Fitting a minibinder to a GIY-YIG nuclease family protein

The site on this GIY-YIG nuclease family protein from Salmonella enterica is largely a helix lined with hydrophobic side chains, with charged and polar groups at its edges. A binder has to cover the nonpolar surface without crowding it or burying polar groups that lack partners. The effects on binding described here, like the structures, are computed rather than measured.

Target sequence: MGLINELVYIIFMVMNVRFARTTGEKTYFNYIILCGGIIKIGRTANVNARLSELSFRLGIGCTLYSLFSYPSRQIACIAEKKAHEILKPYQTLPFNLKFGGSSEFFNVEPSIALSALAFTGGDIIYQHY

Starting binder, 63 residues: YRLGEARNRRELYENLLETYRFALRLIERLGRRRGMPSRDVEEVKRIAFEIFLEFYRRAFGNQ

This is the structural model for those sequences.
Amino acid sequence: MGLINELVYIIFMVMNVRFARTTGEKTYFNYIILCGGIIKIGRTANVNARLSELSFRLGIGCTLYSLFSYPSRQIACIAEKKAHEILKPYQTLPFNLKFGGSSEFFNVEPSIALSALAFTGGDIIYQHY
Amino acid sequence: YRLGEARNRRELYENLLETYRFALRLIERLGRRRGMPSRDVEEVKRIAFEIFLEFYRRAFGNQ
């Protein structure tokens, strides 16, 4: 992980938290998280907590690849489902572990996952460089 | 009735701008601590501006 990407992540999280407090708006995110050689696509309101949870559960360091924002929970959920459908041929079980969300991992290039999620709409607000 | 909305919009803009300025100072501080080349620090600042613009568009709508 490069220093640029570490700093960008920190800065994004700081700005996102302060902007949310300032506006009072709820934010709804779909994420692409790198977990070793595979990726996870999911929905969250708290990216940092999700990263920590996944890293702990899988016993590896997971990193944020990209983050999309949506105007409502329903739109985010629809986008998440569509992206999973597009990527279903690449679906994989992480380290043969079954748990909540283990069906949302894909053995695919992150850029392909990015394209699939981008087709679902939303505003990309973080991108790993 | 727009008076309360005008104050809220001004305060919102000022808070967003203050957040962006805080981010720039943090980038400088962290970049210096990490020994980052000036080129890379400027790249992070450029990205921070794009993040600010996206939040600005979401708060006030686009033109």
């Amino acid at each position: 992980m490069g220093l640029i990407n570490e700093l960008v992540y920190i800065i994004f999280m700081v700005m996102n938290v302060r902007f949310a407090r300032t506006t009072g708006e709820k934010t709804y995110f779909n994420y692409i998280i790198l977990c070793g050689g595979i990726i996870k696509i999911g929905r969250t309101a708290n990216v940092n907590a999700r990263l920590s949870e996944l890293s702990f559960r899988l016993g590896i360091g997971c990193t944020l690849y990209s983050l999309f924002s949506y105007p409502s929970r329903q739109i985010a959920c629809i986008a998440e489902k569509k992206a999973h459908e597009i990527l279903k041929p690449y679906q994989t079980l992480p380290f043969n572990l079954k748990f909540g969300g283990s069906s949302e991992f894909f053995n695919v290039e992150p850029s392909i996952a990015l394209s699939a999620l981008a087709f679902t709409g939303g505003d990309i607000i973080y991108q790993h460089y | 009735y727009r008076l309360g909305e005008a104050r809220n919009r001004r305060e919102l803009y000022e808070n967003l701008l203050e957040t962006y300025r805080f981010a720039l100072r943090l980038i400088e501080r962290l970049g210096r601590r990490r020994g980052m080349p000036s080129r890379d620090v400027e790249e992070v600042k450029r990205i921070a501006f794009e993040i600010f613009l996206e939040f600005y568009r979401r708060a006030f709508g686009n033109q």

The binder lays two helices against the site. Every mutation is in the binder, and each variant is compared with the parent, the best design up to that point.

The first variant changes Leu30 to Ile and Arg58 to Asn. Leu30, in the first helix, rests on target Leu7, while Arg58, in the second, grazes target Thr27 and Ser69. Is binding better with this pair?

Prediction: No, worse, and the parent stays. The variant has no reliable pose. Isoleucine branches close to the backbone and asparagine favors helices less than arginine, so either could be responsible.

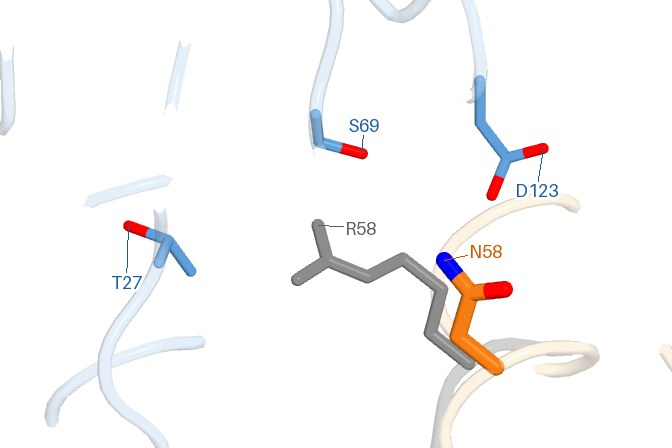
Arg58 to Asn, overlaid on the parent's pose near target Thr27, Ser69 and Asp123, with the old side chain gray, the new one orange and target residues blue. Dashes in these pictures mark polar contacts in a single prediction; the description keeps to bonds found in a majority of the models.

Ile51, in the second helix, lies against target Phe12 and Met15. Does Ile51 to Phe make this a better binder?

Prediction: Yes, it does, and this becomes the parent. The ring keeps those partners and also reaches target Val8 and Tyr126, probably filling hydrophobic space that isoleucine leaves open. Farther off, binder Glu5 gains a backbone hydrogen bond to target Arg21 and contact with target Thr23 and Gly24.

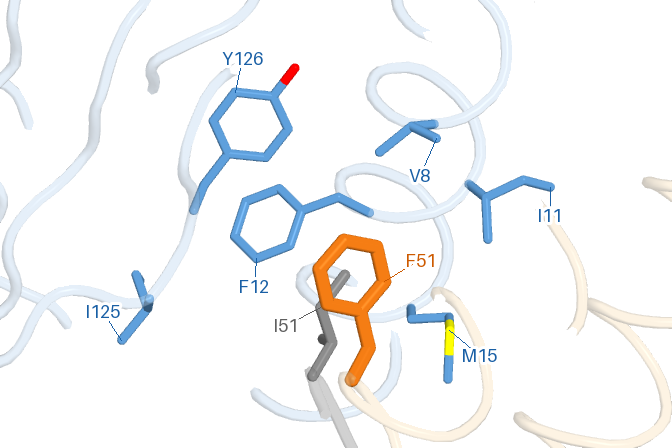
Ile51 to Phe among target Val8, Phe12, Met15 and Tyr126.

Next come Glu5 to Gln, Glu43 to Ile and Glu54 to Ser. Glu5 makes the loop contacts just described, while the other two, in the second helix, have no lasting target partner. Is this variant worth pursuing for binding?

Prediction: Yes, it binds better, and all three mutations carry forward. Gln5 keeps the loop contacts, Ser54 stays clear of the target, and Ile43 meets target Ile4. That added hydrophobic contact is a plausible cause, but so is the removal of negative charge.

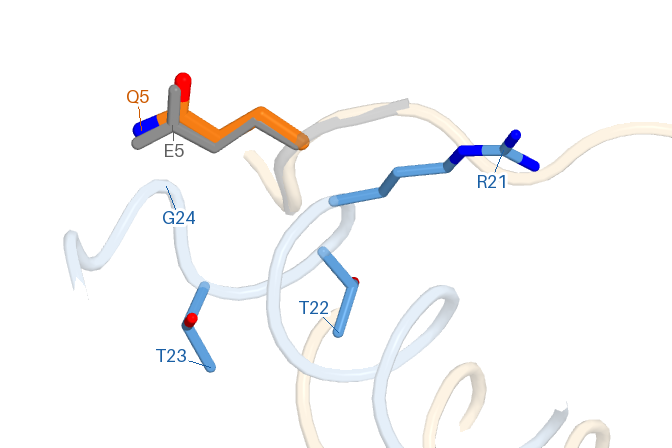
Glu5 to Gln beside target Arg21, Thr22, Thr23 and Gly24.

Leu30 covers target Leu7, Asp40 in the second helix touches target Ile4, and Ala48 only brushes target Ile11 and Met15. Is binding better with Leu30 to Tyr, Asp40 to Ile and Ala48 to Met?

Prediction: No, far worse, and the parent stays. No dependable pose emerges. Methionine may overfill the space around the small alanine, though the three mutations cannot be separated here.

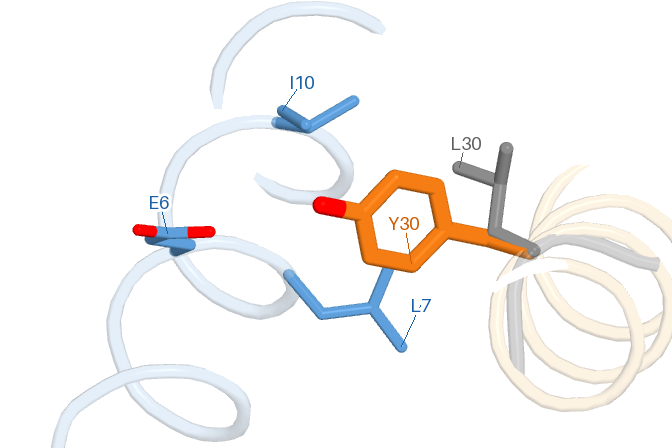
Leu30 to Tyr, overlaid on the parent's pose near target Glu6, Leu7 and Ile10.

Leu30 to Tyr, opposite target Leu7, is now paired with Ile47 to Leu. Ile47, in the second helix, contacts target Val8 and Tyr129. Does the pair make a better binder?

Prediction: No, it is about the same, so the parent stays. Tyr30 still covers target Leu7 and adds packing and a hydrogen bond with target Glu6, while Leu47 keeps the isoleucine's partners. Tyrosine evidently can fit, which points to position 40 or 48 in the previous loss.

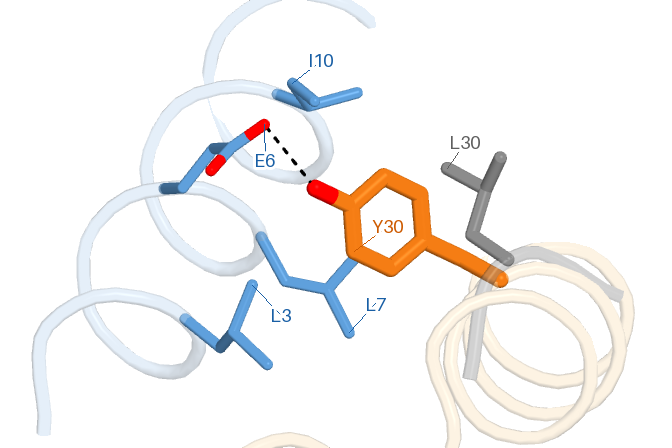
Leu30 to Tyr beside target Leu3, Glu6, Leu7 and Ile10.

Asp40 sits against target Ile4. Is the Asp40 to Asn variant worth pursuing?

Prediction: Not for binding, which is essentially unchanged, and Asp40 stays. The similarly shaped asparagine touches the same residue, suggesting that the charge matters little. Contacts elsewhere shift both ways: binder Arg58 gains a salt bridge to target Glu25, while binder Asn15 loses a hydrogen bond to target Thr22.

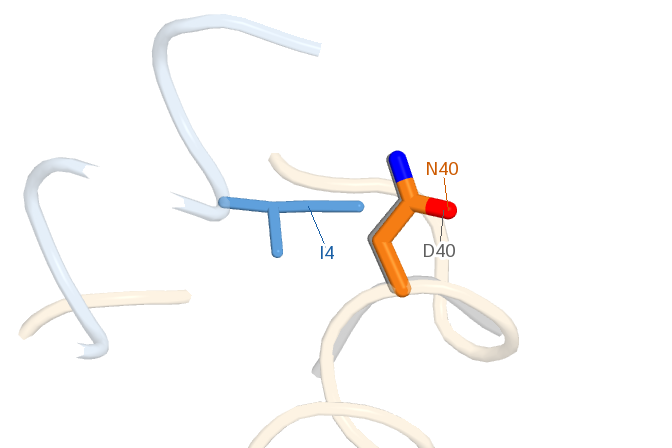
Asp40 to Asn next to target Ile4.

In the first helix, Leu12 rests on target Thr22 and Leu30 on target Leu7. In the second, Val44 nestles among target Ile4, Leu7 and Val8. Is binding better with Leu12 to Asp, Leu30 to Ser and Val44 to Leu?

Prediction: No, far worse, and none is kept. The binder can no longer be placed with confidence. Aspartate and serine remove hydrophobic surface, and leucine may crowd the valine's niche, so any of them could contribute.

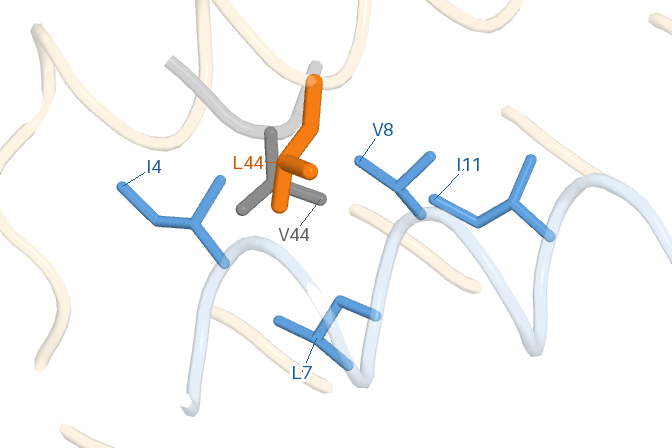
Val44 to Leu among target Ile4, Leu7, Val8 and Ile11.

Phe51 lies on target Val8, Phe12 and Met15. Does Phe51 to Tyr make a better binder?

Prediction: No, it is much the same, and Phe51 stays. Tyrosine has the same partners, so the ring seems to do the work while the hydroxyl is merely accommodated.

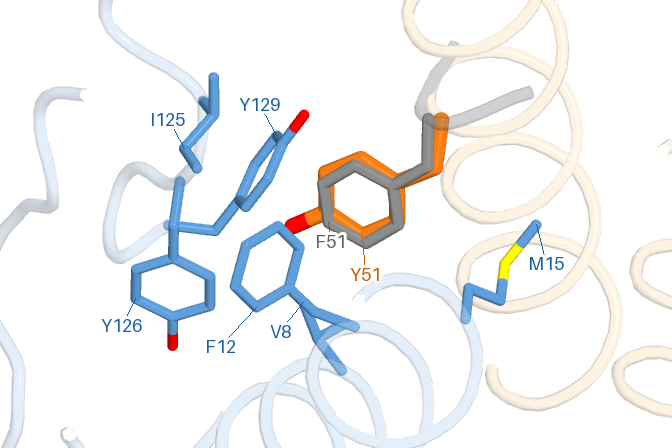
Phe51 to Tyr with target Val8, Phe12, Met15, Ile125, Tyr126 and Tyr129.

One helical turn beyond Phe51 and its hydrophobic patch, Phe55 spans target Phe12, Met15, Asn16 and Phe19. Is a variant with Phe51 to Ile and Phe55 to Leu worth pursuing?

Prediction: No, it binds worse, and the parent stays. Ile51 loses target Val8, and Leu55 loses target Phe12 and Asn16. Undoing the earlier gain at 51 could be explanation enough, so this says little about 55.

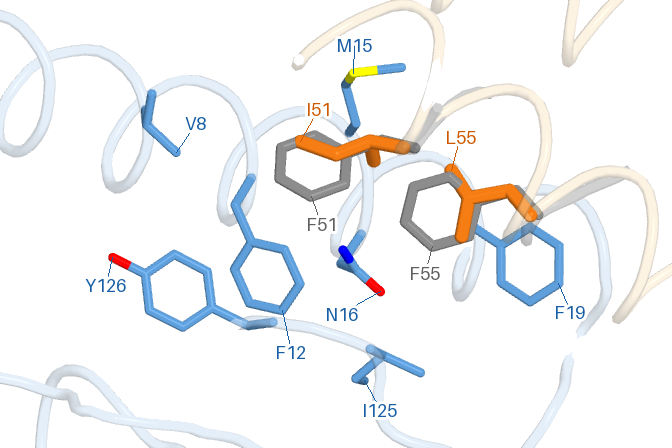
Phe51 to Ile and Phe55 to Leu near target Val8, Phe12, Met15, Asn16 and Phe19.

Ile43 contacts target Ile4, and Phe55 stretches from target Phe12 to Phe19. Is binding better with Ile43 to Lys and Phe55 to Ile?

Prediction: No, worse, and neither is kept. Lys43 scarcely reaches target Ile4, Ile55 retains only target Met15 and Phe19, and binder Ala6 loses a backbone hydrogen bond to target Thr22. A charged residue at 43 may suit its nonpolar neighbor poorly, though position 55 could share the blame.

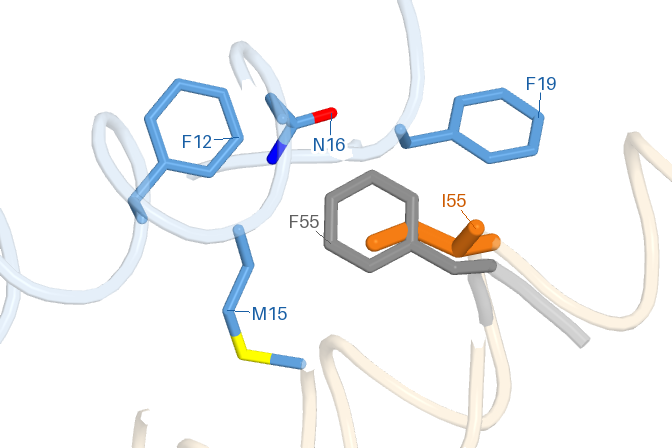
Phe55 to Ile facing target Phe12, Met15, Asn16 and Phe19.

Leu12, early in the first helix, rests on target Thr22. Does Leu12 to Phe make a better binder?

Prediction: No, a far worse one, so Leu12 stays. The ring contacts target Thr23 instead, and binder Asn15 loses its hydrogen bond to target Thr22. This spot appears to need leucine's size and shape, with hydrophobicity alone being insufficient.

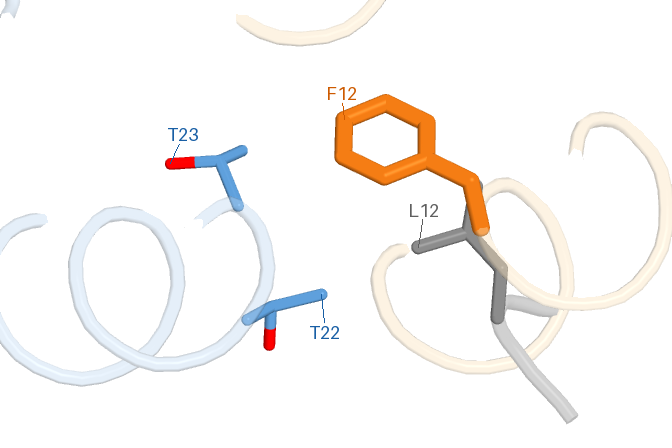
Leu12 to Phe beside target Thr22 and Thr23.

Gln5 holds target Arg21 by a backbone hydrogen bond and touches target Thr23 and Gly24. Ile27, in the first helix, covers target Ile11, and Phe51 covers target Val8, Phe12 and Met15. Is a variant with Gln5 to Ile, Ile27 to Ser and Phe51 to Ile worth pursuing?

Prediction: No, it binds worse, and the parent stays. Ile5 keeps only target Gly24, Ser27 hardly meets the target, and Ile51 again misses target Val8. All three lose contact, so the cost may be shared.

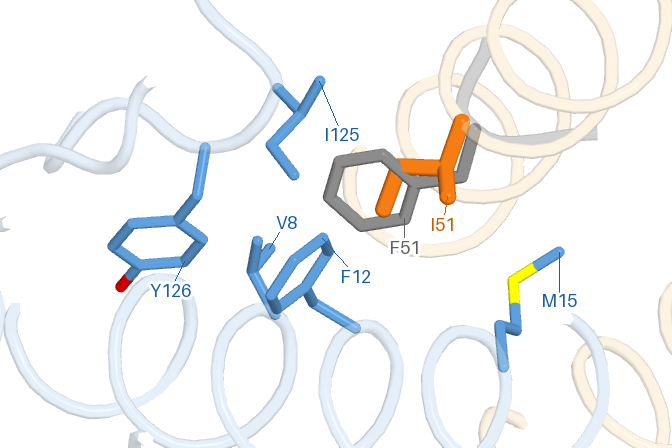
Phe51 to Ile near target Val8, Phe12, Met15 and Tyr126.

Leu3, in the opening loop, skims target Arg21. Phe22, in the first helix, lies on target Val14 and Arg18, and Ile47 on target Val8 and Tyr129. Is binding better with Leu3 to Gln, Phe22 to Tyr and Ile47 to Val?

Prediction: No, about the same, and the parent stays. Gln3 remains peripheral, Tyr22 keeps the ring's partners, and the shorter Val47 holds target Val8 but loses Tyr129. These positions seem to allow some latitude.

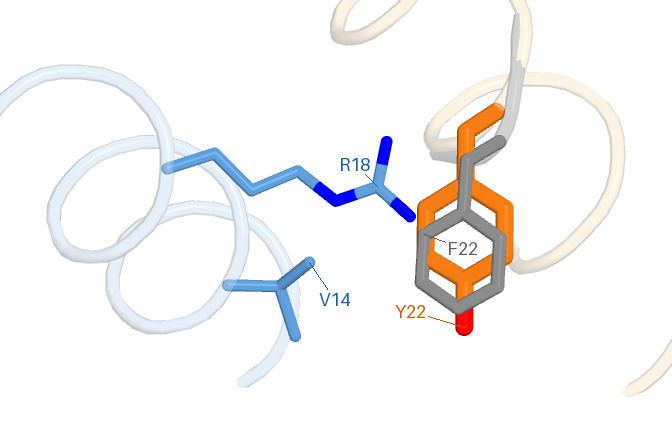
Phe22 to Tyr against target Val14 and Arg18.

Phe22 contacts target Val14 and Arg18, and Phe55 contacts target Phe12, Met15, Asn16 and Phe19. Do Phe22 to His and Phe55 to Asn make a better binder?

Prediction: Yes, they do, and both enter the parent. His22 touches only target Arg18, and Asn55 only target Phe19. The reduced contacts do not explain the gain. Polar side chains may suit these borders of the hydrophobic face, but neither mutation is tested alone.

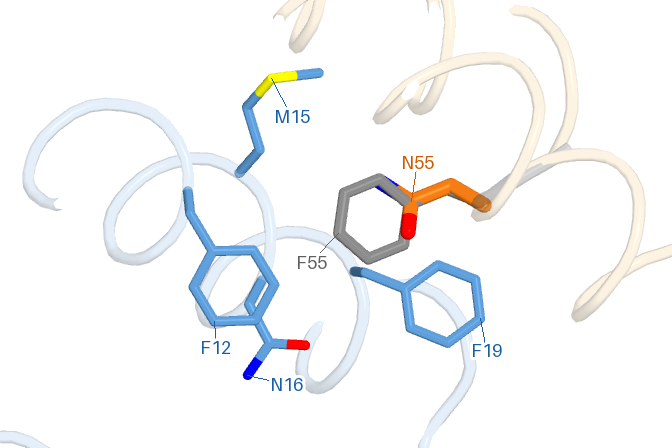
Phe55 to Asn facing target Phe12, Met15, Asn16 and Phe19.

Phe52, in the second helix, makes only glancing contact with target Met15. Is the Phe52 to Ala variant worth pursuing?

Prediction: No, it binds worse, and Phe52 stays. Alanine is just as marginal at the interface, but binder Tyr20 loses contact with target Met15. The ring may brace the binder's helices and so position other side chains.

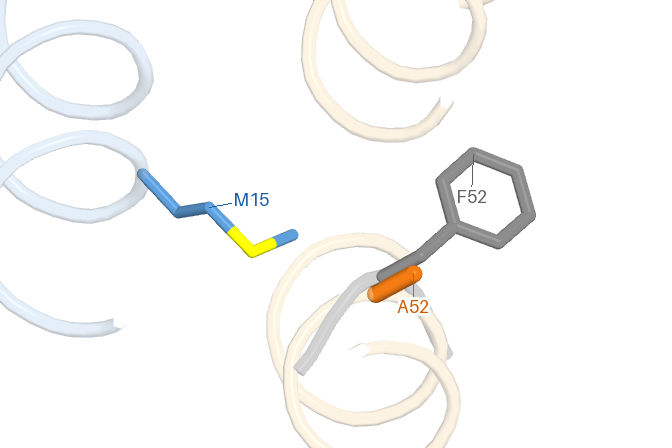
Phe52 to Ala near target Met15.

In the current parent, Arg58 lies against target Phe19 and Ile125. Is binding better with Arg58 to Tyr?

Prediction: No, far worse, and Arg58 stays. There is no trustworthy pose from which to read contacts. Since the variant with asparagine here also lacks one, arginine's length, flexibility or positive charge may matter.

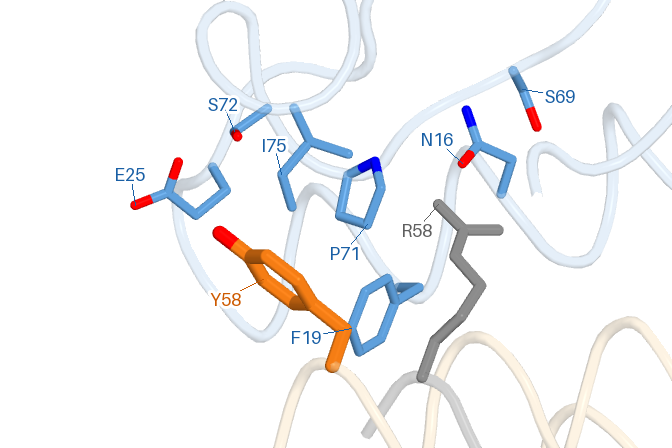
Arg58 to Tyr near target Asn16, Phe19, Glu25 and Ser69.

The best design is the current parent, which carries Gln5, His22, Ile43, Phe51, Ser54 and Asn55. It has a confidently modelled interface and is predicted to bind far better than the starting binder.

Final sequence: YRLGQARNRRELYENLLETYRHALRLIERLGRRRGMPSRDVEIVKRIAFEFFLSNYRRAFGNQ

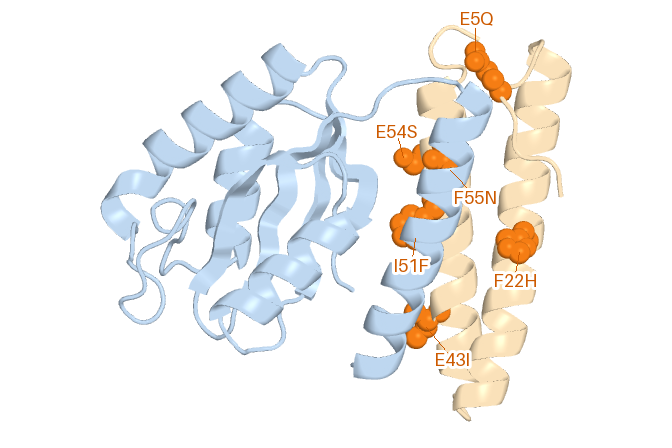
The final complex, with the target pale blue, the binder pale orange and the side chains that differ from the start as orange spheres.

For this target, the predictions favor continuous hydrophobic cover along its helix. Binder Met36, Ile43, Val44, Ile47 and Leu30 cover the end bearing target Leu3, Ile4, Leu7 and Val8, and binder Leu26 and Ile27 cover target Ile11. Position 51 does best with an aromatic ring, Phe or Tyr, over target Val8, Phe12 and Met15. Positions 30 and 47 tolerate some substitution, and 40 accepts Asp or Asn.

Around that core, the predictions favor keeping binder Leu12 and Asn15 at target Thr22, Arg58 at target Phe19 and Ile125, and Phe52 as a likely internal support. Binder Arg34 retains a salt bridge to target Glu6, and the polar pair His22 and Asn55 is preferred to the original phenylalanines. The clearest things to avoid are Phe at 12, Tyr at 58, Ala at 52 and a return to Ile at 51. Lys at 43, Ser at 27 or 30 and larger residues at 44 or 48 are also suspect, although they appear only alongside other mutations.